Researcher: Which surface does this 89-residue minibinder cover? The target is a cupredoxin domain-containing protein from Actinomycetota, and the sequence may be just one domain of it.

Target: MRKTALLALTAASLALAGCGGGDDGGDAPAASGGANIEVEAGDLYFDPESLSASAGEVSVTVNNVGAAEHDFVIEELGDEVVVHAEPGETATGTVTLEAGTYTFYCSVPGHRTTMEGTLEVS

Starting design: GNKKLKKKLKKELKKFIRKFAKKFEKTSNKLEKLKKKDKKLIEELEDIMTEAEIEFFEQFGPDNEELVEEFKEFMAAMEEIFEIVIAAQ

A model of the two together, with the target as the first chain:
Amino acid sequence: MRKTALLALTAASLALAGCGGGDDGGDAPAASGGANIEVEAGDLYFDPESLSASAGEVSVTVNNVGAAEHDFVIEELGDEVVVHAEPGETATGTVTLEAGTYTFYCSVPGHRTTMEGTLEVS
Amino acid sequence: GNKKLKKKLKKELKKFIRKFAKKFEKTSNKLEKLKKKDKKLIEELEDIMTEAEIEFFEQFGPDNEELVEEFKEFMAAMEEIFEIVIAAQ
């Protein structure tokens, strides 16, 4: 199927209705160009602990290789949970981010002490 | 000073914790993949936690209360994961 429907899938994840509003020109709007970041979550760690993304719609993939559940939470967005991953799961969520520095962490009780990092968006 | 030294030492503590978390995960994965309890791997997990405590105090000392508290939370979280892995046997 879907070569002919591919356009609808790739365009449908534009900066969710309330965000973005790029008229920066070019063939692809900045909001639809979304960055993909990946992080490994293990037994009480994120790797890497420093992430970078382009402003706009960002896809966050957490590869949980540990024995416990983890999530990826952004503090500056009112502690928004972007993705939750069960043990052994690779899970993906999306979030729209303006340029800035963000703190990400795991909100599972007891985990944040060792599971926190920095996300630079430019 | 207390504030600036604490920030630098927290960064060092994160690196320390990441090292031991990876050692712990490697051994817990071996134990999880066995279908039976393995006394040697269980002892290895316990040794990793003991080694982390010994090395923590050798590297950071007992004087920085915030670092000690963060380390204690890490130890408690390793114990929690240890119990999950053991129960899955």

Modeller: It covers a patch made mostly of loops, with the target's D43, L44 and Y45 on one stretch and T113 and T114 on another. From the binder's first helix, I17 meets T114, K22 meets Y45, and E25 and S28 reach D43. From its third, E73 hydrogen-bonds to T113, while F74, A77 and I81 gather around L44. All structures and binding outcomes here are computed, not measured.

Researcher: The binder's K33, in helix 1, makes no steady contact with the target. Is binding impaired by K to A at position 33?

Modeller: No, it's predicted to be preserved. The alanine makes no steady contact either, so the lost charge probably matters little. The starting design remains the running best.

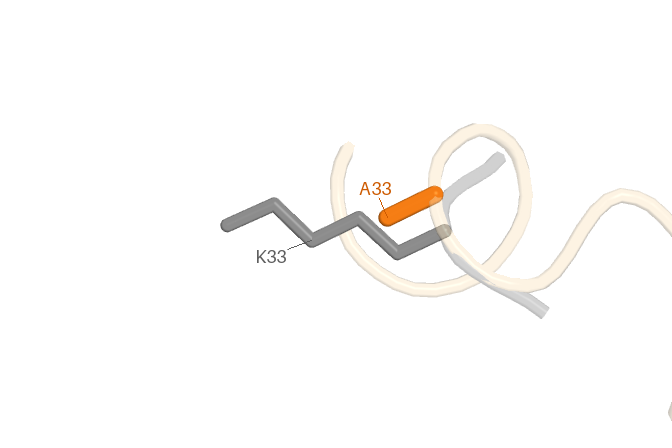
K to A at position 33, with no target residue near enough to draw; close-ups show the old side chain in gray, the new in orange and target residues in blue. Dashes in these pictures mark polar contacts in a single prediction; some don't hold up in repeat predictions, and the text doesn't count them.

Researcher: The binder's K22 lies against the target's Y45. Tighter or looser binding after K to V at position 22?

Modeller: Looser, by prediction, so lysine stays. The variant has no reliable pose from which to read contacts. Valine is shorter and less comfortable in a helix, and either could contribute.

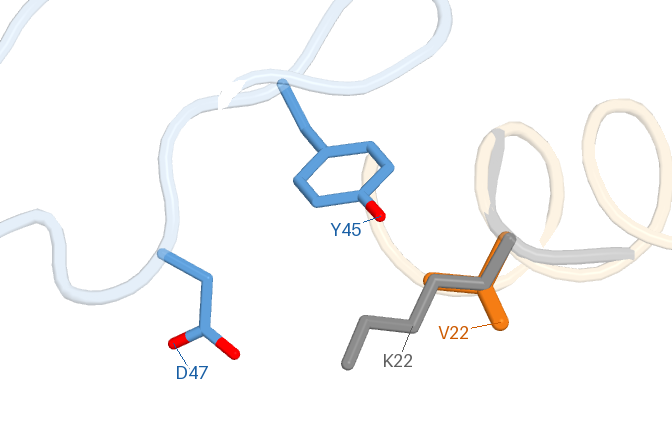
K to V at position 22, with the target's Y45 and D47.

Researcher: I17 in helix 1 rests on the target's T114. Would you keep the variant with I to L at position 17, or drop it?

Modeller: Keep it; predicted binding improves greatly, and it becomes the running best. The pose shifts and L17 settles on T113. The binder's R18 now covers T114, its E70 hydrogen-bonds to T113, and its M78 reaches L44. Moving the side chain's branch one carbon outward seems to let both helices seat better.

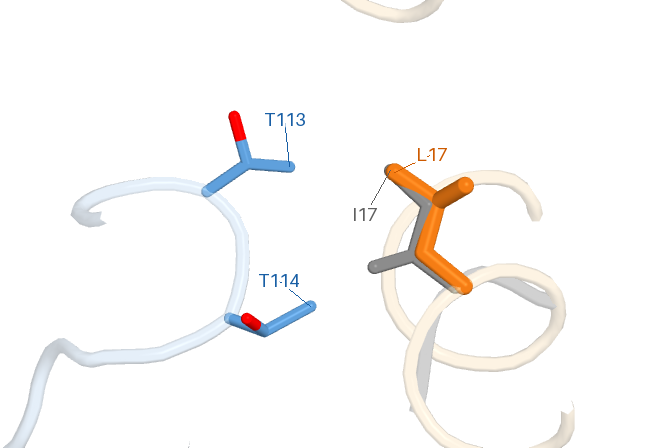
I to L at position 17, with the target's T113 and T114.

Researcher: With that leucine on the target's T113, should L to F at position 17 go into the affinity-maturation round?

Modeller: No; it's predicted to undermine binding severely. The ring touches both T113 and T114, but the binder's R18 leaves T114 for E49, and E70 loses its hydrogen bond to T113. The binder's E25 picks up contact with D43. The extra bulk probably disturbs the fit around the threonines.

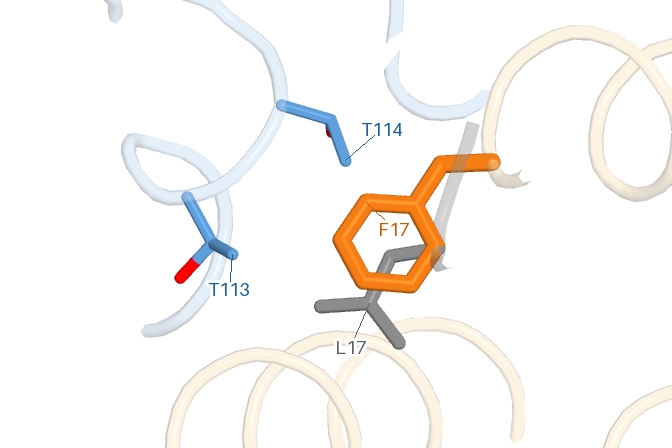
L to F at position 17, with the target's T113 and T114.

Researcher: F74 in helix 3 spans the target's L44 and T114. Would a variant with F to P at position 74 outcompete the running best?

Modeller: No, the prediction is that it would lose. Proline touches only T113. The binder's L17 slides to T114, R18 moves toward the target's F46 and E49, and E70's hydrogen bond disappears. Losing a ring that bridges two loops is a likely cause, and proline may also distort the helix.

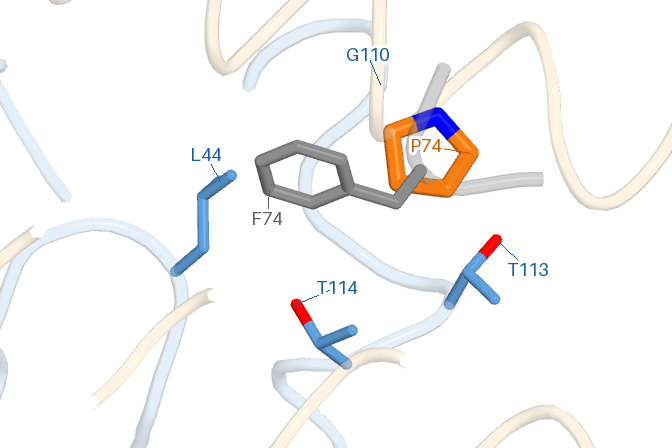
F to P at position 74, with the target's L44, G110, T113 and T114.

Researcher: The binder's E25 lies against the target's Y45 and hydrogen-bonds to it. Identify the impact of E to D at position 25 on binding strength.

Modeller: Predicted strength is essentially unaffected, and the running best stands. D25 gives up Y45 and sits near the like charge of the target's D43, as does the binder's E32. Those changes look unfavorable, so the contacts don't explain the even result.

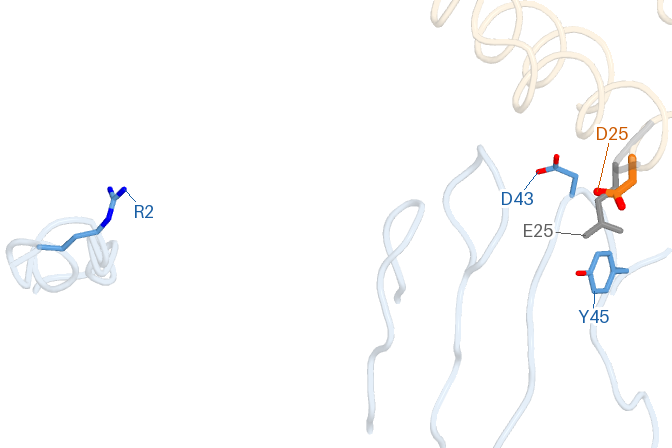
E to D at position 25, with the target's R2, D43 and Y45.

Researcher: F82 in helix 3 has no lasting contact with the target. Is binding impaired by F to K at position 82?

Modeller: No, modelled binding holds level, and the substitution isn't carried forward. Lysine also stays clear of the target, which may be why so different a side chain is tolerated. The binder's E32 again comes near the target's D43.

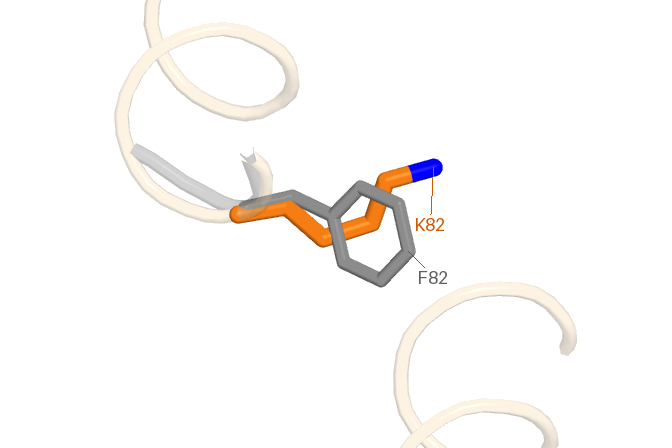
F to K at position 82, with no target residue near enough to draw.

Researcher: I81 in helix 3 nestles against the target's D43, L44 and A68. Tighter or looser after I to M at position 81?

Modeller: Looser in the prediction. Methionine touches the same residues, but the binder's M78 comes off L44, E70 loses its bond to T113, and E25 approaches the negative D43. A long, flexible chain may brace this spot less well than compact isoleucine.

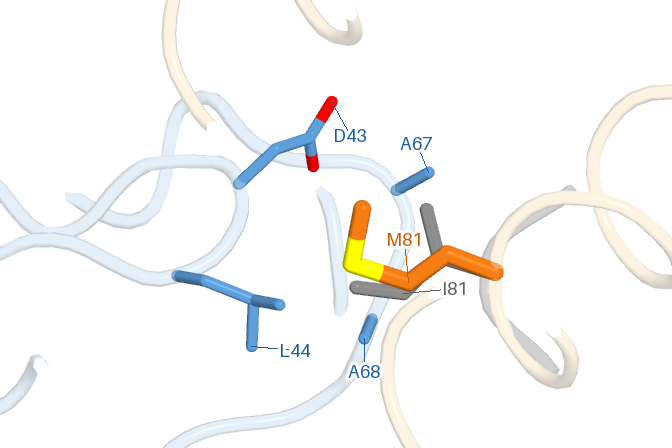
I to M at position 81, with the target's D43, L44, A67 and A68.

Researcher: Back to the binder's L17, on the target's T113. Keep or drop L to Q at position 17?

Modeller: Drop it; computed binding suffers. Glutamine only grazes T113 and T114, and the binder loses both E70's hydrogen bond and M78's contact with L44. A polar amide seems a poor replacement for leucine's nonpolar tip.

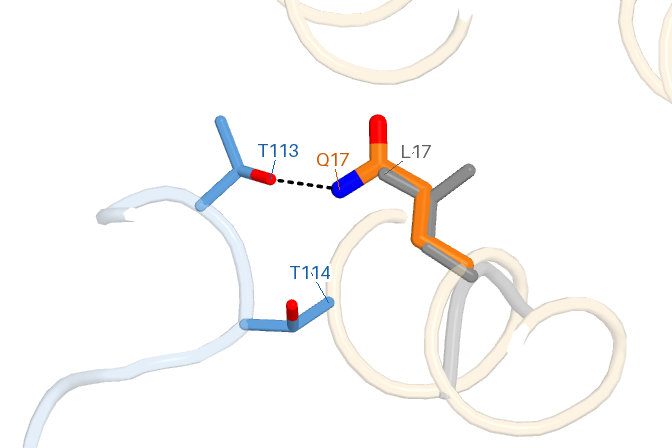
L to Q at position 17, with the target's T113 and T114.

Researcher: The binder still has E25, touching and hydrogen-bonding to the target's Y45. Should E to N at position 25 go into affinity maturation?

Modeller: Yes; it's predicted to boost binding, and this variant becomes the running best. N25 hydrogen-bonds to the backbone of the target's D43 and packs against both D43 and Y45. Aspartate is about the same size and brought no gain, so the benefit probably comes from a neutral amide that can donate a hydrogen bond beside an acidic residue.

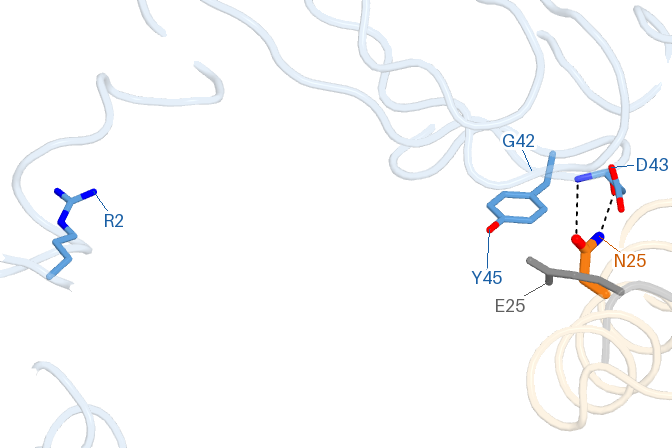
E to N at position 25, with the target's R2, G42, D43 and Y45.

Researcher: The binder's I81 still contacts the target's D43, L44 and A68. Would I to L at position 81 outcompete the running best?

Modeller: No, it would be expected to lose. Leucine keeps D43 and L44 but trades A68 for A67. Taken with the methionine result, this suggests that nonpolar character isn't enough and that isoleucine's branch near the backbone suits the site.

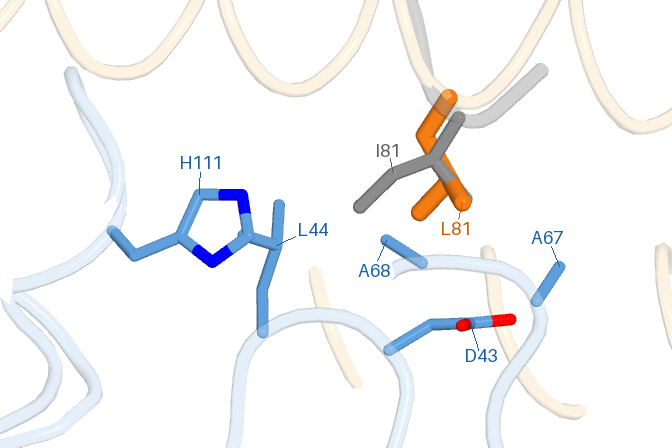
I to L at position 81, with the target's D43, L44, A67, A68 and H111.

Researcher: A77 in helix 3 sits against the target's L44 and G110. What does A to Q at position 77 do to binding strength?

Modeller: Predicted strength decreases, so alanine stays. Glutamine keeps G110 but loses L44, and the binder's I81 loses A68. New contacts from the binder's R18 to F46, and from K22 to Y45 and D47, evidently don't compensate. The gap probably accommodates a long polar chain poorly.

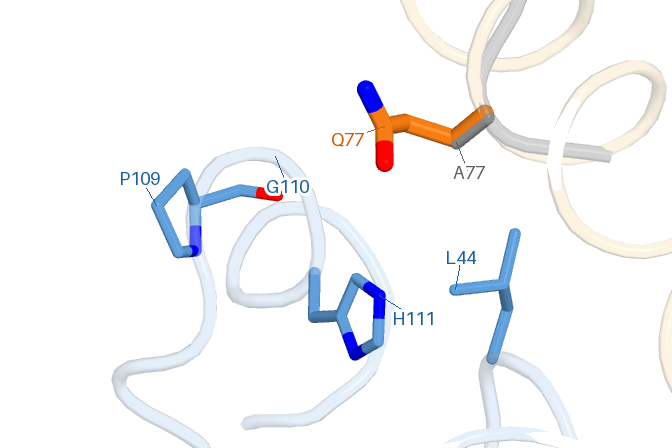
A to Q at position 77, with the target's L44, P109, G110 and H111.

Researcher: F24 in helix 1 only brushes the target's D43. Is binding impaired by F to N at position 24?

Modeller: Yes, heavily impaired in the prediction, so phenylalanine stays. Asparagine makes no steady target contact, and the binder takes a different pose. So faint a contact can't account for that. The ring may support the binder's own helix packing, though that is an inference.

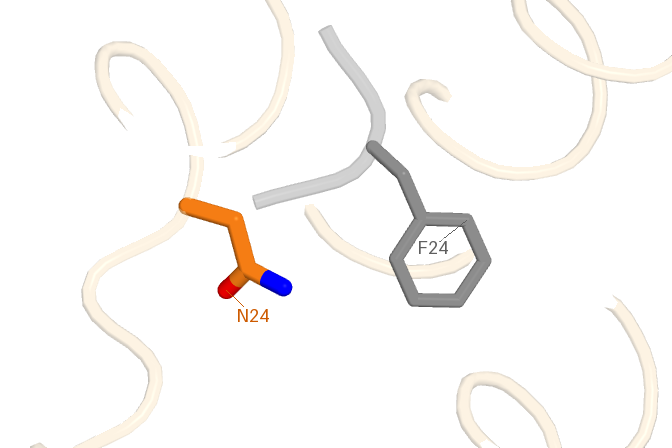
F to N at position 24, with no target residue near enough to draw.

Researcher: Consider the binder's I81 again, against the target's D43, L44 and A68. Tighter or looser after I to N at position 81?

Modeller: Much looser, as modelled. Asparagine retains only D43, and the binder's M78 also loses L44, although its I84 gains A68. A polar side chain here probably breaks up the nonpolar cluster around L44, which would explain why it costs more than leucine or methionine.

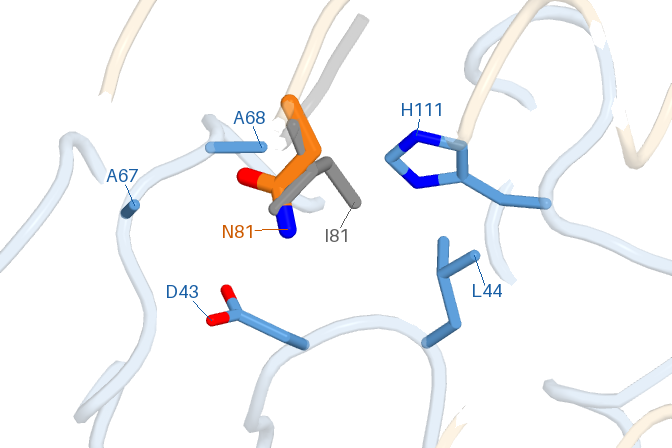
I to N at position 81, with the target's D43, L44, A67, A68 and H111.

Researcher: One turn along helix 3, I84 touches the target's A67. Keep or drop I to N at position 84?

Modeller: Keep it; predicted binding improves, making this the running best. N84 stays against A67 and adds a hydrogen bond to its backbone. Meanwhile the binder's K14 gains contact with T113 and loses a hydrogen bond to the backbone of E116. An amide probably suits this edge of the interface because the target's loop offers it a backbone partner.

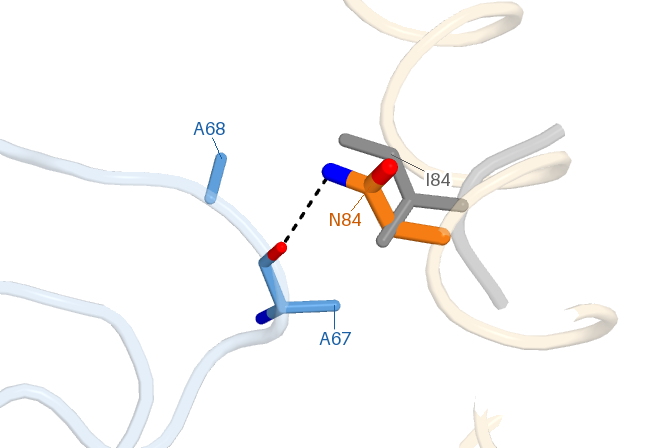
I to N at position 84, with the target's A67 and A68.

Researcher: The binder's A77 remains against the target's L44 and G110. Should A to S at position 77 go into affinity maturation?

Modeller: No; it's predicted to weaken binding. Serine keeps L44 and hydrogen-bonds to the backbone of the target's P109, but loses G110. Since glutamine also fared poorly, the spot seems to prefer a small nonpolar group, even over an added hydrogen bond.

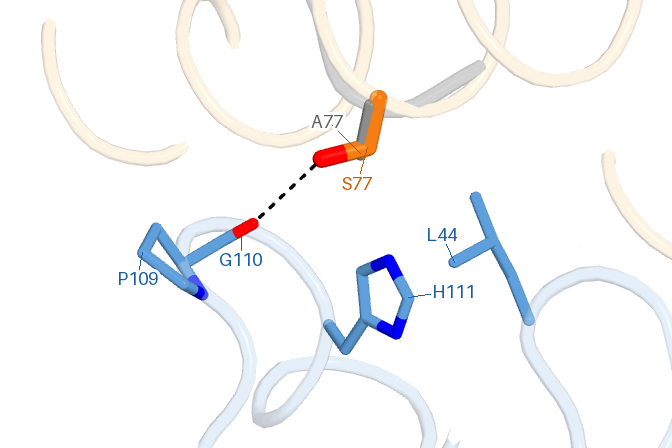
A to S at position 77, with the target's L44, P109, G110 and H111.

Researcher: The binder's L17 still rests on the target's T113. Would L to M at position 17 outcompete the running best?

Modeller: No, it's predicted to lose by a wide margin. Methionine still touches T113, and the binder's S28 gains a hydrogen bond to D43. However, K14's packing on T113, E70's hydrogen bond and M78's contact with L44 all go. Leucine's particular shape seems to set the pose those contacts need.

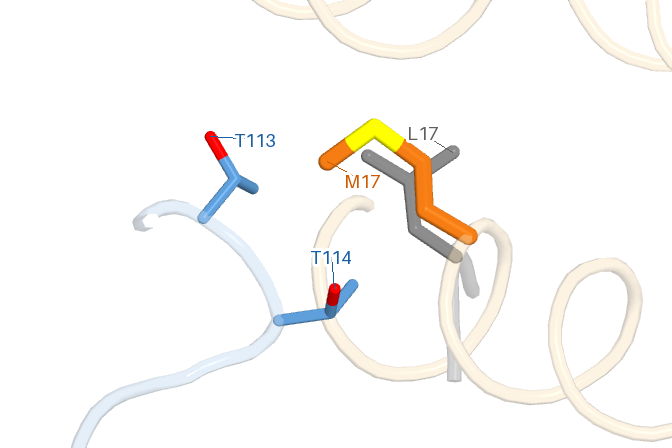
L to M at position 17, with the target's T113 and T114.

Researcher: Which design comes out best overall?

Modeller: The one carrying I to L at position 17, E to N at position 25 and I to N at position 84. It is predicted to bind far better than the starting design, with a confidently modelled interface.

Final design: GNKKLKKKLKKELKKFLRKFAKKFNKTSNKLEKLKKKDKKLIEELEDIMTEAEIEFFEQFGPDNEELVEEFKEFMAAMEEIFENVIAAQ

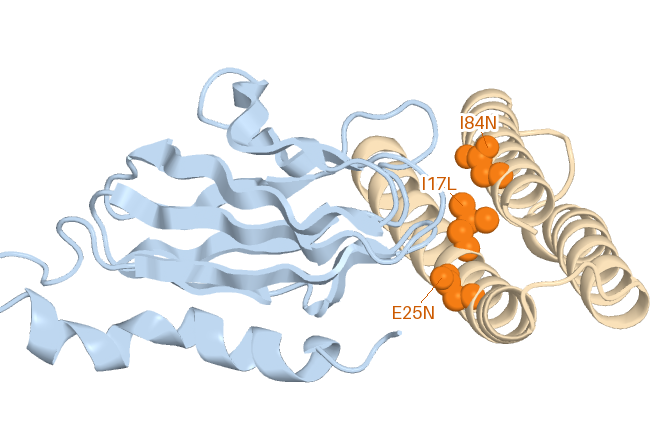
The whole final complex, with the target in pale blue, the binder in pale orange and side chains that differ from the start as orange spheres.

Researcher: So what does this target want from a binder?

Modeller: The predictions favor close nonpolar packing around the target's L44, supplied by the binder's F74, A77, M78 and I81. Position 74 does better with its ring than with proline, 77 with alanine than with polar residues, and 81 with isoleucine than with any replacement tried. Against the target's T113, they favor leucine at binder position 17, accompanied by E70's hydrogen bond and R18 on T114.

Around that center, they favor asparagines at binder positions 25 and 84, bonding to the backbone of the target's D43 and A67. The final model also has salt bridges from the binder's K14 to E116 and from R18 to E49, though neither is tested on its own.

They argue against polar residues in the L44 cluster, valine at binder position 22, and assuming that similar nonpolar side chains are interchangeable at 17 or 81. Binder positions 33 and 82 tolerate the substitutions tried, but F24 is best kept, despite hardly touching the target.